User: A tryptophan sits among the strands of the site I am studying on bacterial small ribosomal subunit protein bS6. How does this antibody Fv meet it?

Target: MRRYETILIVRPNVGDDDIAAIVERLSAIITNDSGTVIRVDRWGLKKLAYLIKKENQGNYVYVDYAGQPAAVTELERILRIDDRVLKYMTVKQADDCDPVALLAEAAAKQSAATAEAVAPIDEDAEPTEEMETDSE

Starting Fv: VH: EVKLEESGGGLVQPGGSMKLSCAASGFDIDKNPMDWVRQSPEKGLEWVAEITNIKNLLAIHYAESVKGRFTVSRDDSKSSVYLQMNSLRAEDTGIYYCSGVTSGYWGQGTLVTVSA VL: QVVLTQSPGIMSASPGEKVTITCSASSSVLAMYWFQQKPGTSPKLWIYSTSNLASGVPARFRGSGSGTSYSLTISRMEAEDAATYYCQQTYYPPHTFGGGTKLEIK

A model of the two together, with the target as the first chain:
């Protein structure tokens, strides 16, 4: 069981109920493969650094979960074909959620410069880095 | 073993400033969301701020009560998260915890007292 | 911002008694988180994502709910369960906590 984070950017005109439905579908994919959704956090509407599918804003949703690679493959497939989803990105946080995986992750820690804080406007805070768009 | 250790609390006058530190060991703070949570008898537990770094995307959010006065930051080379508190008020008095990874890891807390 | 209202604020239970603590949200959230805190200690994650017990939490604890209504249940009260319990939501920033429920042993 591995620990993942997925960020998805949803079109600005998609309502709260529809965003919740997308999240519930992703959650079902995870749980049906014996995974667990740990946290879902709607960061809200944010300005994009560049246009994505003709949009200059997007609704950011953060999902933290434990799962197998097969669940990640399937949830990314669903996000890729959903026209309401502008972009998605998945990051693996741990190969194993037990103490051995935590020790291995700590030992592999790499020095990185402290990132400059994103703009202080909480609703308009923008990512300073581009997120990958899956156009394939 | 995962360990979070807060420091930097103490007595400060209203309008003053203080910087809290949270040192992490046993996990990579660069790959984990980190939160500041405070506690007082009047308000119980109160979420203060979060800082999340995801593949060069830095996401920061604040509670409305501290926005514009508090700044959260991180230094991955020191495995540390910081809370700079400016324009402190009496209602900011409390125990400040840092917390990681779905609030499953909590430090021991550091006491901040804002009093004339 | 989502307001979480816990009920009751204070309660007592005898050993072996079933205990239910509720958490009501002002708008729909996808999940609820519960923390246990004893005097002089830091909060501990007790239940995450509504129904999952944190590591080391006794099987007599259960979390449930959806939408705006969530609960923490103890099937049989034990003396060690006396503590303050907080709910938290993380679906909408700010990630608000409930006001707490102080559970005492009779």

Model: Target Trp43 lies against H:Ile54, H:Ala59 and H:His61, while nearby Arg39 forms a salt bridge with H:Glu50. H: and L: mark the heavy and light chains, target residues have no prefix, and numbering is sequential along each chain. All structures and binding effects here are computed and would need experiments to confirm them.

User: What does the first step, H:p.Asp28His with L:p.Ser49Leu, do?

Model: H:Asp28 has no lasting contact, and L:Ser49 hydrogen-bonds to the Val37 backbone. The pair is predicted to destabilize the complex greatly, leaving no reliable pose. Leucine lacks the hydroxyl for that bond, which may contribute.

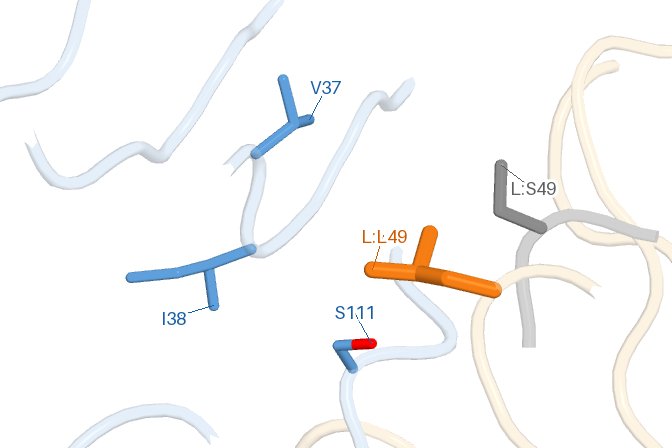
L:p.Ser49Leu is shown near Val37 and Ile38, with the old side chain gray, the new one orange and target residues blue. Dashes in these pictures mark polar contacts in a single prediction; the description keeps to bonds found in a majority of the models.

User: What about H:p.Thr52Tyr, L:p.Thr90Val and L:p.His95Pro?

Model: H:Thr52 grazes Glu5 and Tyr62, L:Thr90 rests on Arg39, and L:His95 hydrogen-bonds to Asp41. The predicted loss is large, and the Fv has no dependable placement. Proline cannot donate that bond and may bend CDR-L3, though any of the edits could be responsible.

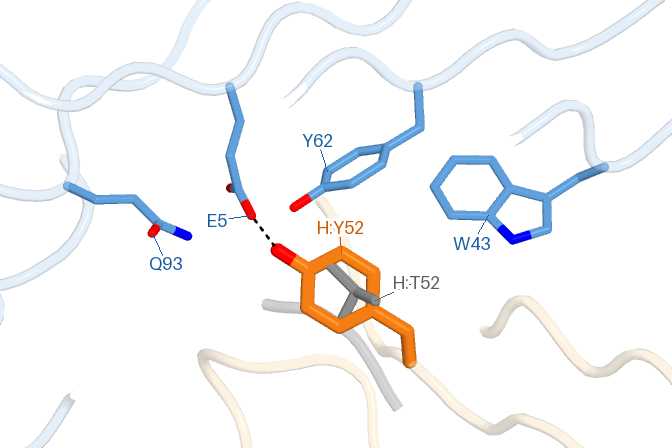
H:p.Thr52Tyr is shown with Glu5, Trp43 and Tyr62.

User: And H:p.Lys31Leu alone?

Model: H:Lys31, in CDR-H1, lies against Gln93 and shares a backbone hydrogen bond with it. Leucine is predicted to impair binding severely. Its contacts are uncertain, but a branched, nonpolar side chain may suit this polar spot poorly.

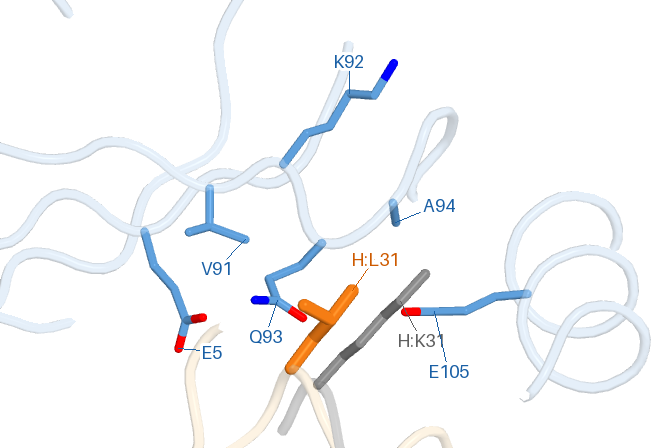
H:p.Lys31Leu is overlaid on the earlier pose near Glu5 and Gln93.

User: How do H:p.Asp35Tyr, L:p.Tyr92His and L:p.Pro93Tyr fare?

Model: H:Asp35 has no regular target partner, while L:Tyr92 touches Arg42 and L:Pro93 touches Asp41. The variant is far inferior by the score, with no trustworthy pose. Replacing proline might loosen CDR-L3, but its effect is not isolated.

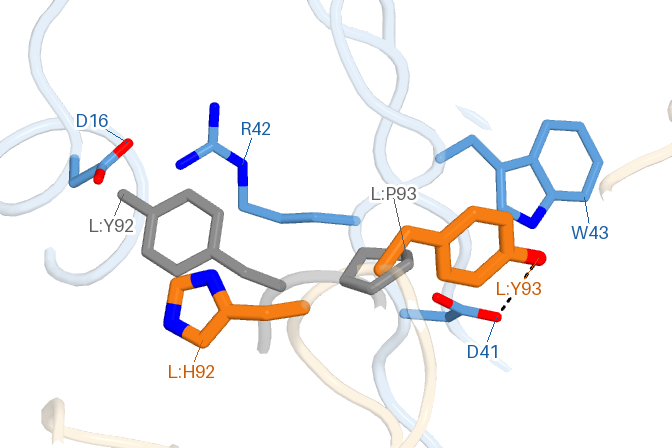
L:p.Pro93Tyr and L:p.Tyr92His appear beside Asp41, Arg42 and Trp43.

User: What happens with L:p.Leu30Phe?

Model: L:Leu30, in CDR-L1, sits against Val23 and Val40. Phenylalanine is predicted to strengthen binding greatly, making this the best design so far, on which the next edits build. The ring keeps both contacts and adds Val37, probably filling this hydrophobic patch more fully. The pose also shifts, bringing H:Leu57 onto Tyr60 and easing H:Thr102 away from Ile38.

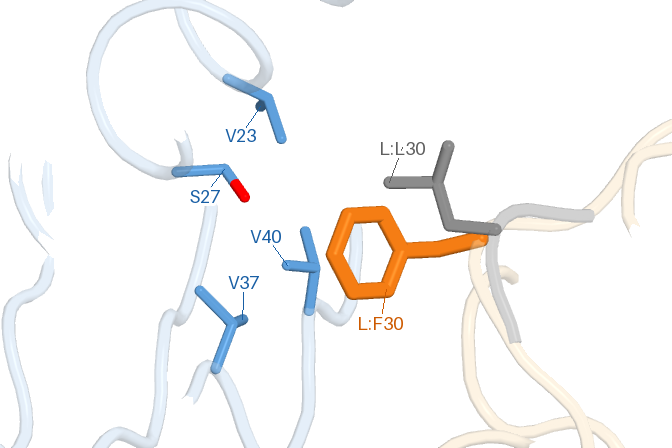
L:p.Leu30Phe is shown in the new pose with Val23, Val37 and Val40.

User: What about H:p.Ala59Met with L:p.Tyr91Val?

Model: H:Ala59 touches Trp43; L:Tyr91 covers Val40 and Arg42 and pairs with the Arg42 backbone. The result is a large predicted loss. Methionine adds Lys46, and valine keeps the backbone bond but loses Val40. As the pose moves, contacts with Val91, Ile7 and Arg39 also drop away, so the lost packing plausibly outweighs the addition.

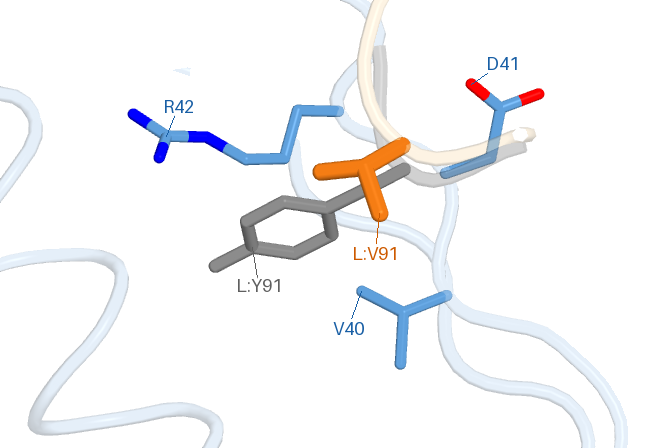
L:p.Tyr91Val is shown in the new pose beside Val40, Asp41 and Arg42.

User: And L:p.Tyr33Val, L:p.Tyr48Glu and L:p.Ser49Val together?

Model: L:Tyr33 and L:Ser49 hydrogen-bond to the backbones of Ile38 and Val37 respectively, and framework L:Tyr48 leans on Leu103. This step is predicted to weaken binding sharply, and no clear pose emerges. Removing both bonding hydroxyls and putting charge beside a leucine could each be costly.

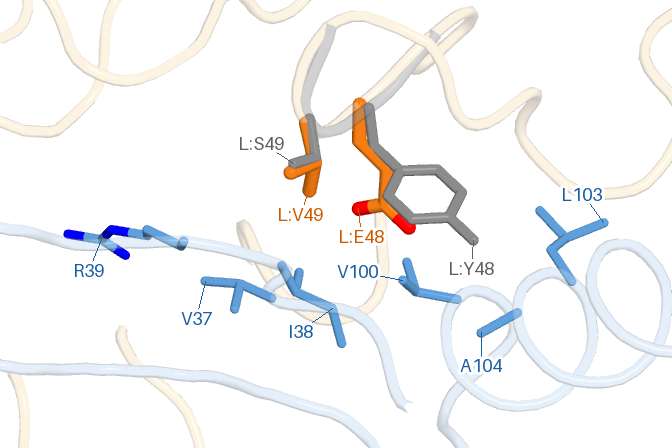
L:p.Ser49Val and L:p.Tyr48Glu are overlaid on the earlier pose near Val37, Ile38 and Leu103.

User: What does H:p.Thr102Arg do?

Model: H:Thr102, in CDR-H3, now only brushes Ile38 and Arg39. Arginine is predicted to destabilize the complex severely. There is no reliable structure to inspect, but crowding and repulsion from Arg39 are plausible causes.

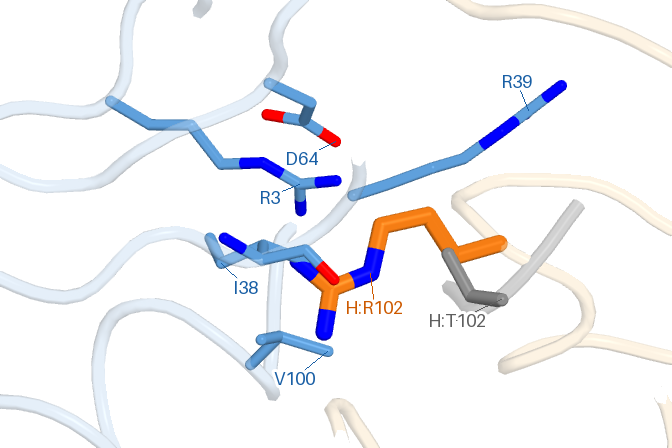
H:p.Thr102Arg is overlaid on the earlier pose near Ile38, Arg39 and Asp64.

User: How about H:p.Lys31Arg with L:p.Ala54Val?

Model: In the current pose H:Lys31 skims Glu5, Gln93 and Ala94, while L:Ala54 in CDR-L2 has no consistent contact. The pair is predicted to improve binding, and both edits carry forward. In a shifted pose, H:Arg31 makes a backbone hydrogen bond with Gln93 and L:Val54 just reaches Leu103. Either the polar bond or the added nonpolar surface could explain the gain.

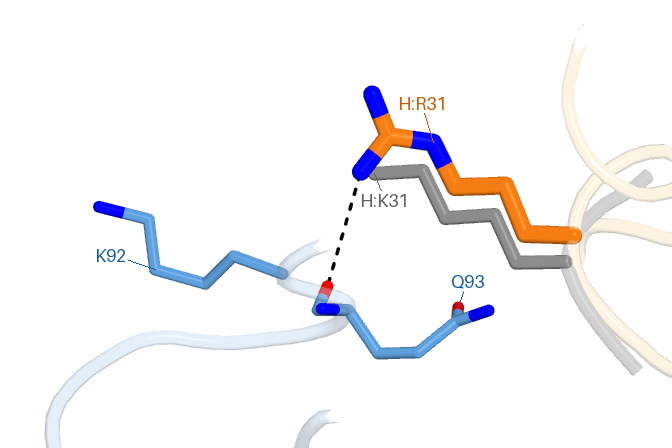
H:p.Lys31Arg is shown in the new pose with Lys92 and Gln93.

User: What follows from H:p.Asp35Gly and H:p.Tyr105Asp?

Model: H:Asp35 still lacks a stable target contact, and H:Tyr105 in CDR-H3 rests on Ala106. The variant is far inferior by the score and cannot be placed confidently. Aspartate is a poor substitute for a ring against alanine, and glycine might unsettle the antibody itself.

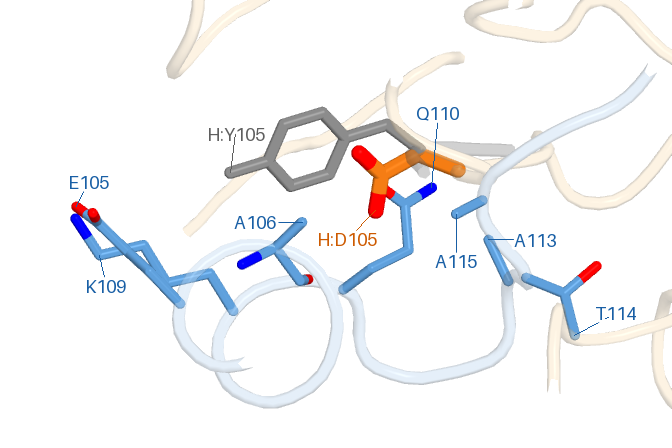
H:p.Tyr105Asp is overlaid on the earlier pose near Glu105, Ala106 and Lys109.

User: And H:p.Ile54Thr with L:p.Tyr48Asp?

Model: H:Ile54, in CDR-H2, nestles among Glu5, Ile7, Tyr62, Met89 and Val91, and L:Tyr48 meets Leu103. The predicted loss is large, with the binding mode unresolved. Both edits put smaller, more polar groups against largely hydrophobic surfaces, which probably costs packing.

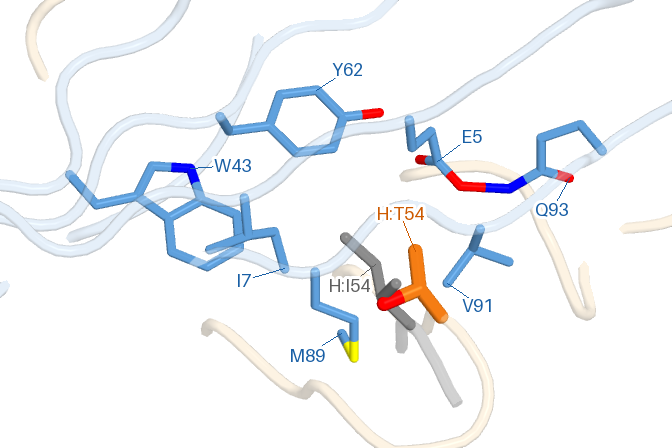
H:p.Ile54Thr is overlaid on the earlier pose among Ile7, Tyr62, Met89 and Val91.

User: What about H:p.Tyr105Ser with L:p.Thr90Glu?

Model: H:Tyr105 contacts Ala106, while L:Thr90 lightly touches Arg39, Val40 and Asp41. This step is predicted to impair binding greatly. Glutamate forms a salt bridge with Arg39, but serine holds no steady contact. The pose shifts, adding contacts with Met89 and Pro99 while H:Ile54 loses packing against Val91 and L:His95 against Asp41. The new charge pair apparently cannot offset the losses.

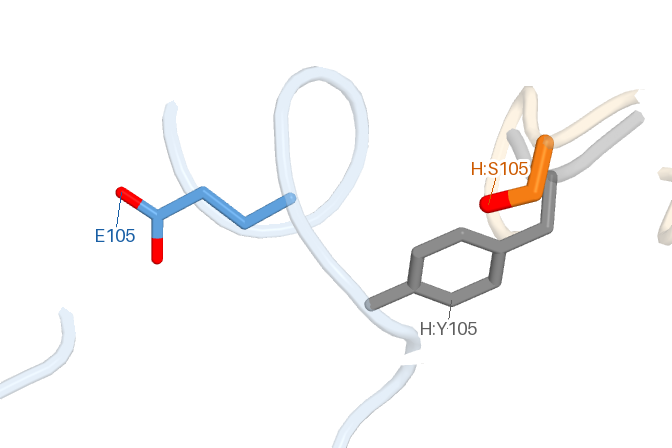
H:p.Tyr105Ser is shown in the new pose with target Glu105.

User: How do H:p.Arg31Gly, H:p.Gly104Asn and L:p.Tyr33Trp fare?

Model: H:Arg31 bonds with Gln93, H:Gly104 grazes Ala106, and L:Tyr33 bonds to the Ile38 backbone. Together the edits are predicted to weaken binding severely, giving no credible pose. Tryptophan is bulkier than tyrosine and lacks its hydroxyl, though the glycine changes could also disturb the loops.

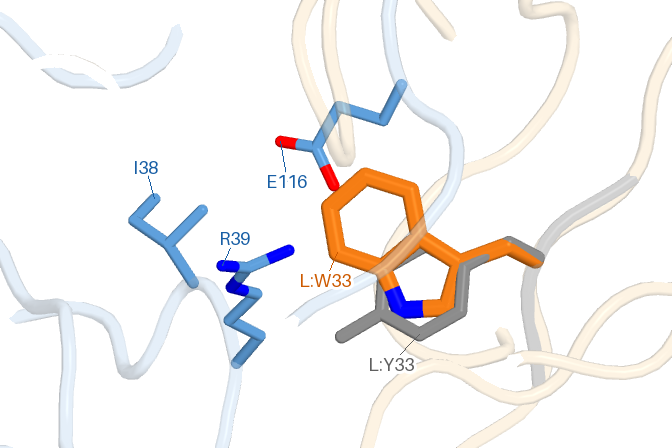
L:p.Tyr33Trp is overlaid on the earlier pose near Ile38 and Arg39.

User: What does H:p.Leu57Ile do alone?

Model: H:Leu57, in CDR-H2, lies on Ile7 and Met89. Predicted binding is essentially unchanged, so the best design so far keeps leucine. Isoleucine retains both partners and adds Tyr60, while a shift brings H:Lys55 onto Met89. The two hydrophobic isomers seem to serve about equally well.

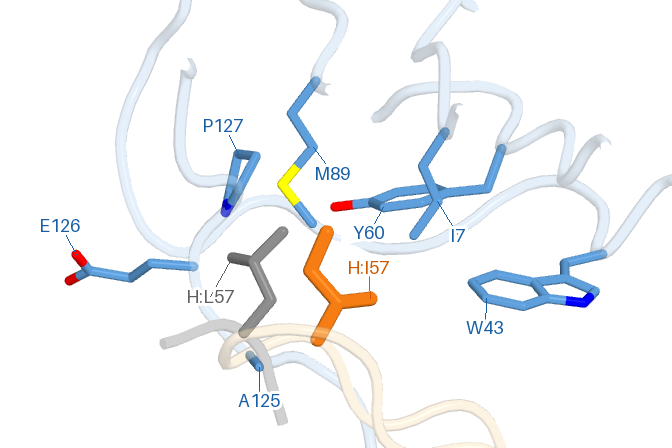
H:p.Leu57Ile is shown with Ile7, Tyr60 and Met89.

User: And H:p.Leu57Ile combined with H:p.Arg31Lys and L:p.Ala31Leu?

Model: H:Leu57 touches Ile7 and Met89, H:Arg31 bonds with Gln93, and L:Ala31 in CDR-L1 has no persistent partner. The combination is predicted to stabilize the complex, and all three edits are kept. H:Lys31 preserves the backbone bond, H:Ile57 adds Met131, and L:Leu31 takes over Val37 from L:Phe30. With the pose shifted, L:Ser49 also bonds to the Ile38 backbone and H:Lys55 meets Met89. Added hydrophobic bulk at L:Leu31 is a plausible cause, but no variant isolates it.

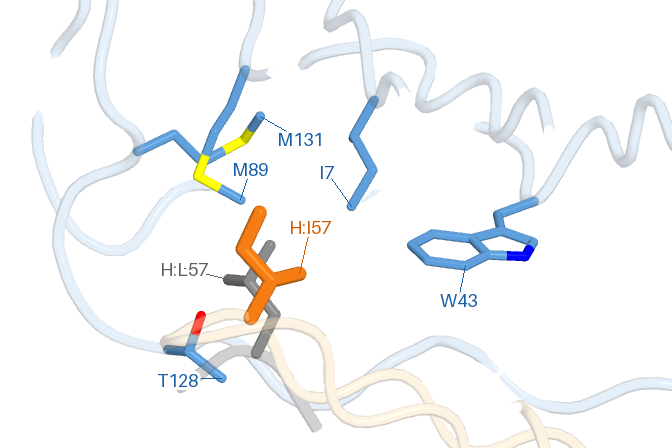
H:p.Leu57Ile is shown with Ile7, Met89 and Met131.

User: Which design is best overall?

Model: That last one, which is far superior to the start by the score. It carries H:p.Leu57Ile, L:p.Leu30Phe, L:p.Ala31Leu and L:p.Ala54Val.

Final Fv: VH: EVKLEESGGGLVQPGGSMKLSCAASGFDIDKNPMDWVRQSPEKGLEWVAEITNIKNILAIHYAESVKGRFTVSRDDSKSSVYLQMNSLRAEDTGIYYCSGVTSGYWGQGTLVTVSA VL: QVVLTQSPGIMSASPGEKVTITCSASSSVFLMYWFQQKPGTSPKLWIYSTSNLVSGVPARFRGSGSGTSYSLTISRMEAEDAATYYCQQTYYPPHTFGGGTKLEIK

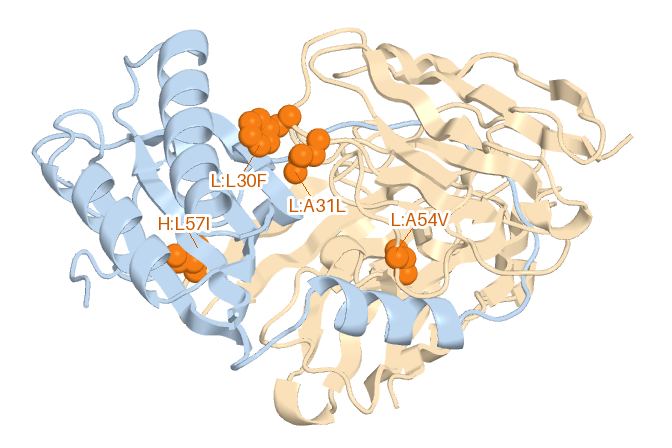
The final complex shows the target in pale blue, the binder in pale orange and side chains differing from the start as orange spheres.

User: What does this target want from a binder?

Model: The predictions favor hydrophobic coverage of Val23, Val37 and Val40, most clearly through aromatic L:Phe30, with L:Leu31 alongside. They also favor aliphatic side chains like H:Ile54 and H:Ile57 around Ile7, and lysine or arginine facing Gln93.

The modelled interface further relies on hydroxyls at L:Tyr33 and L:Ser49 bonding to the strand backbone, H:Glu50 pairing with Arg39, and L:His95 bonding to Asp41. The rings of L:Tyr91, L:Tyr48 and H:Tyr105 supply packing. These roles come from contacts and combined edits, so their individual weights are uncertain.

The predictions argue against leucine in place of H:Lys31, arginine in place of H:Thr102, and combinations that trade hydrophobic packing for small polar or acidic groups, even when a salt bridge is gained.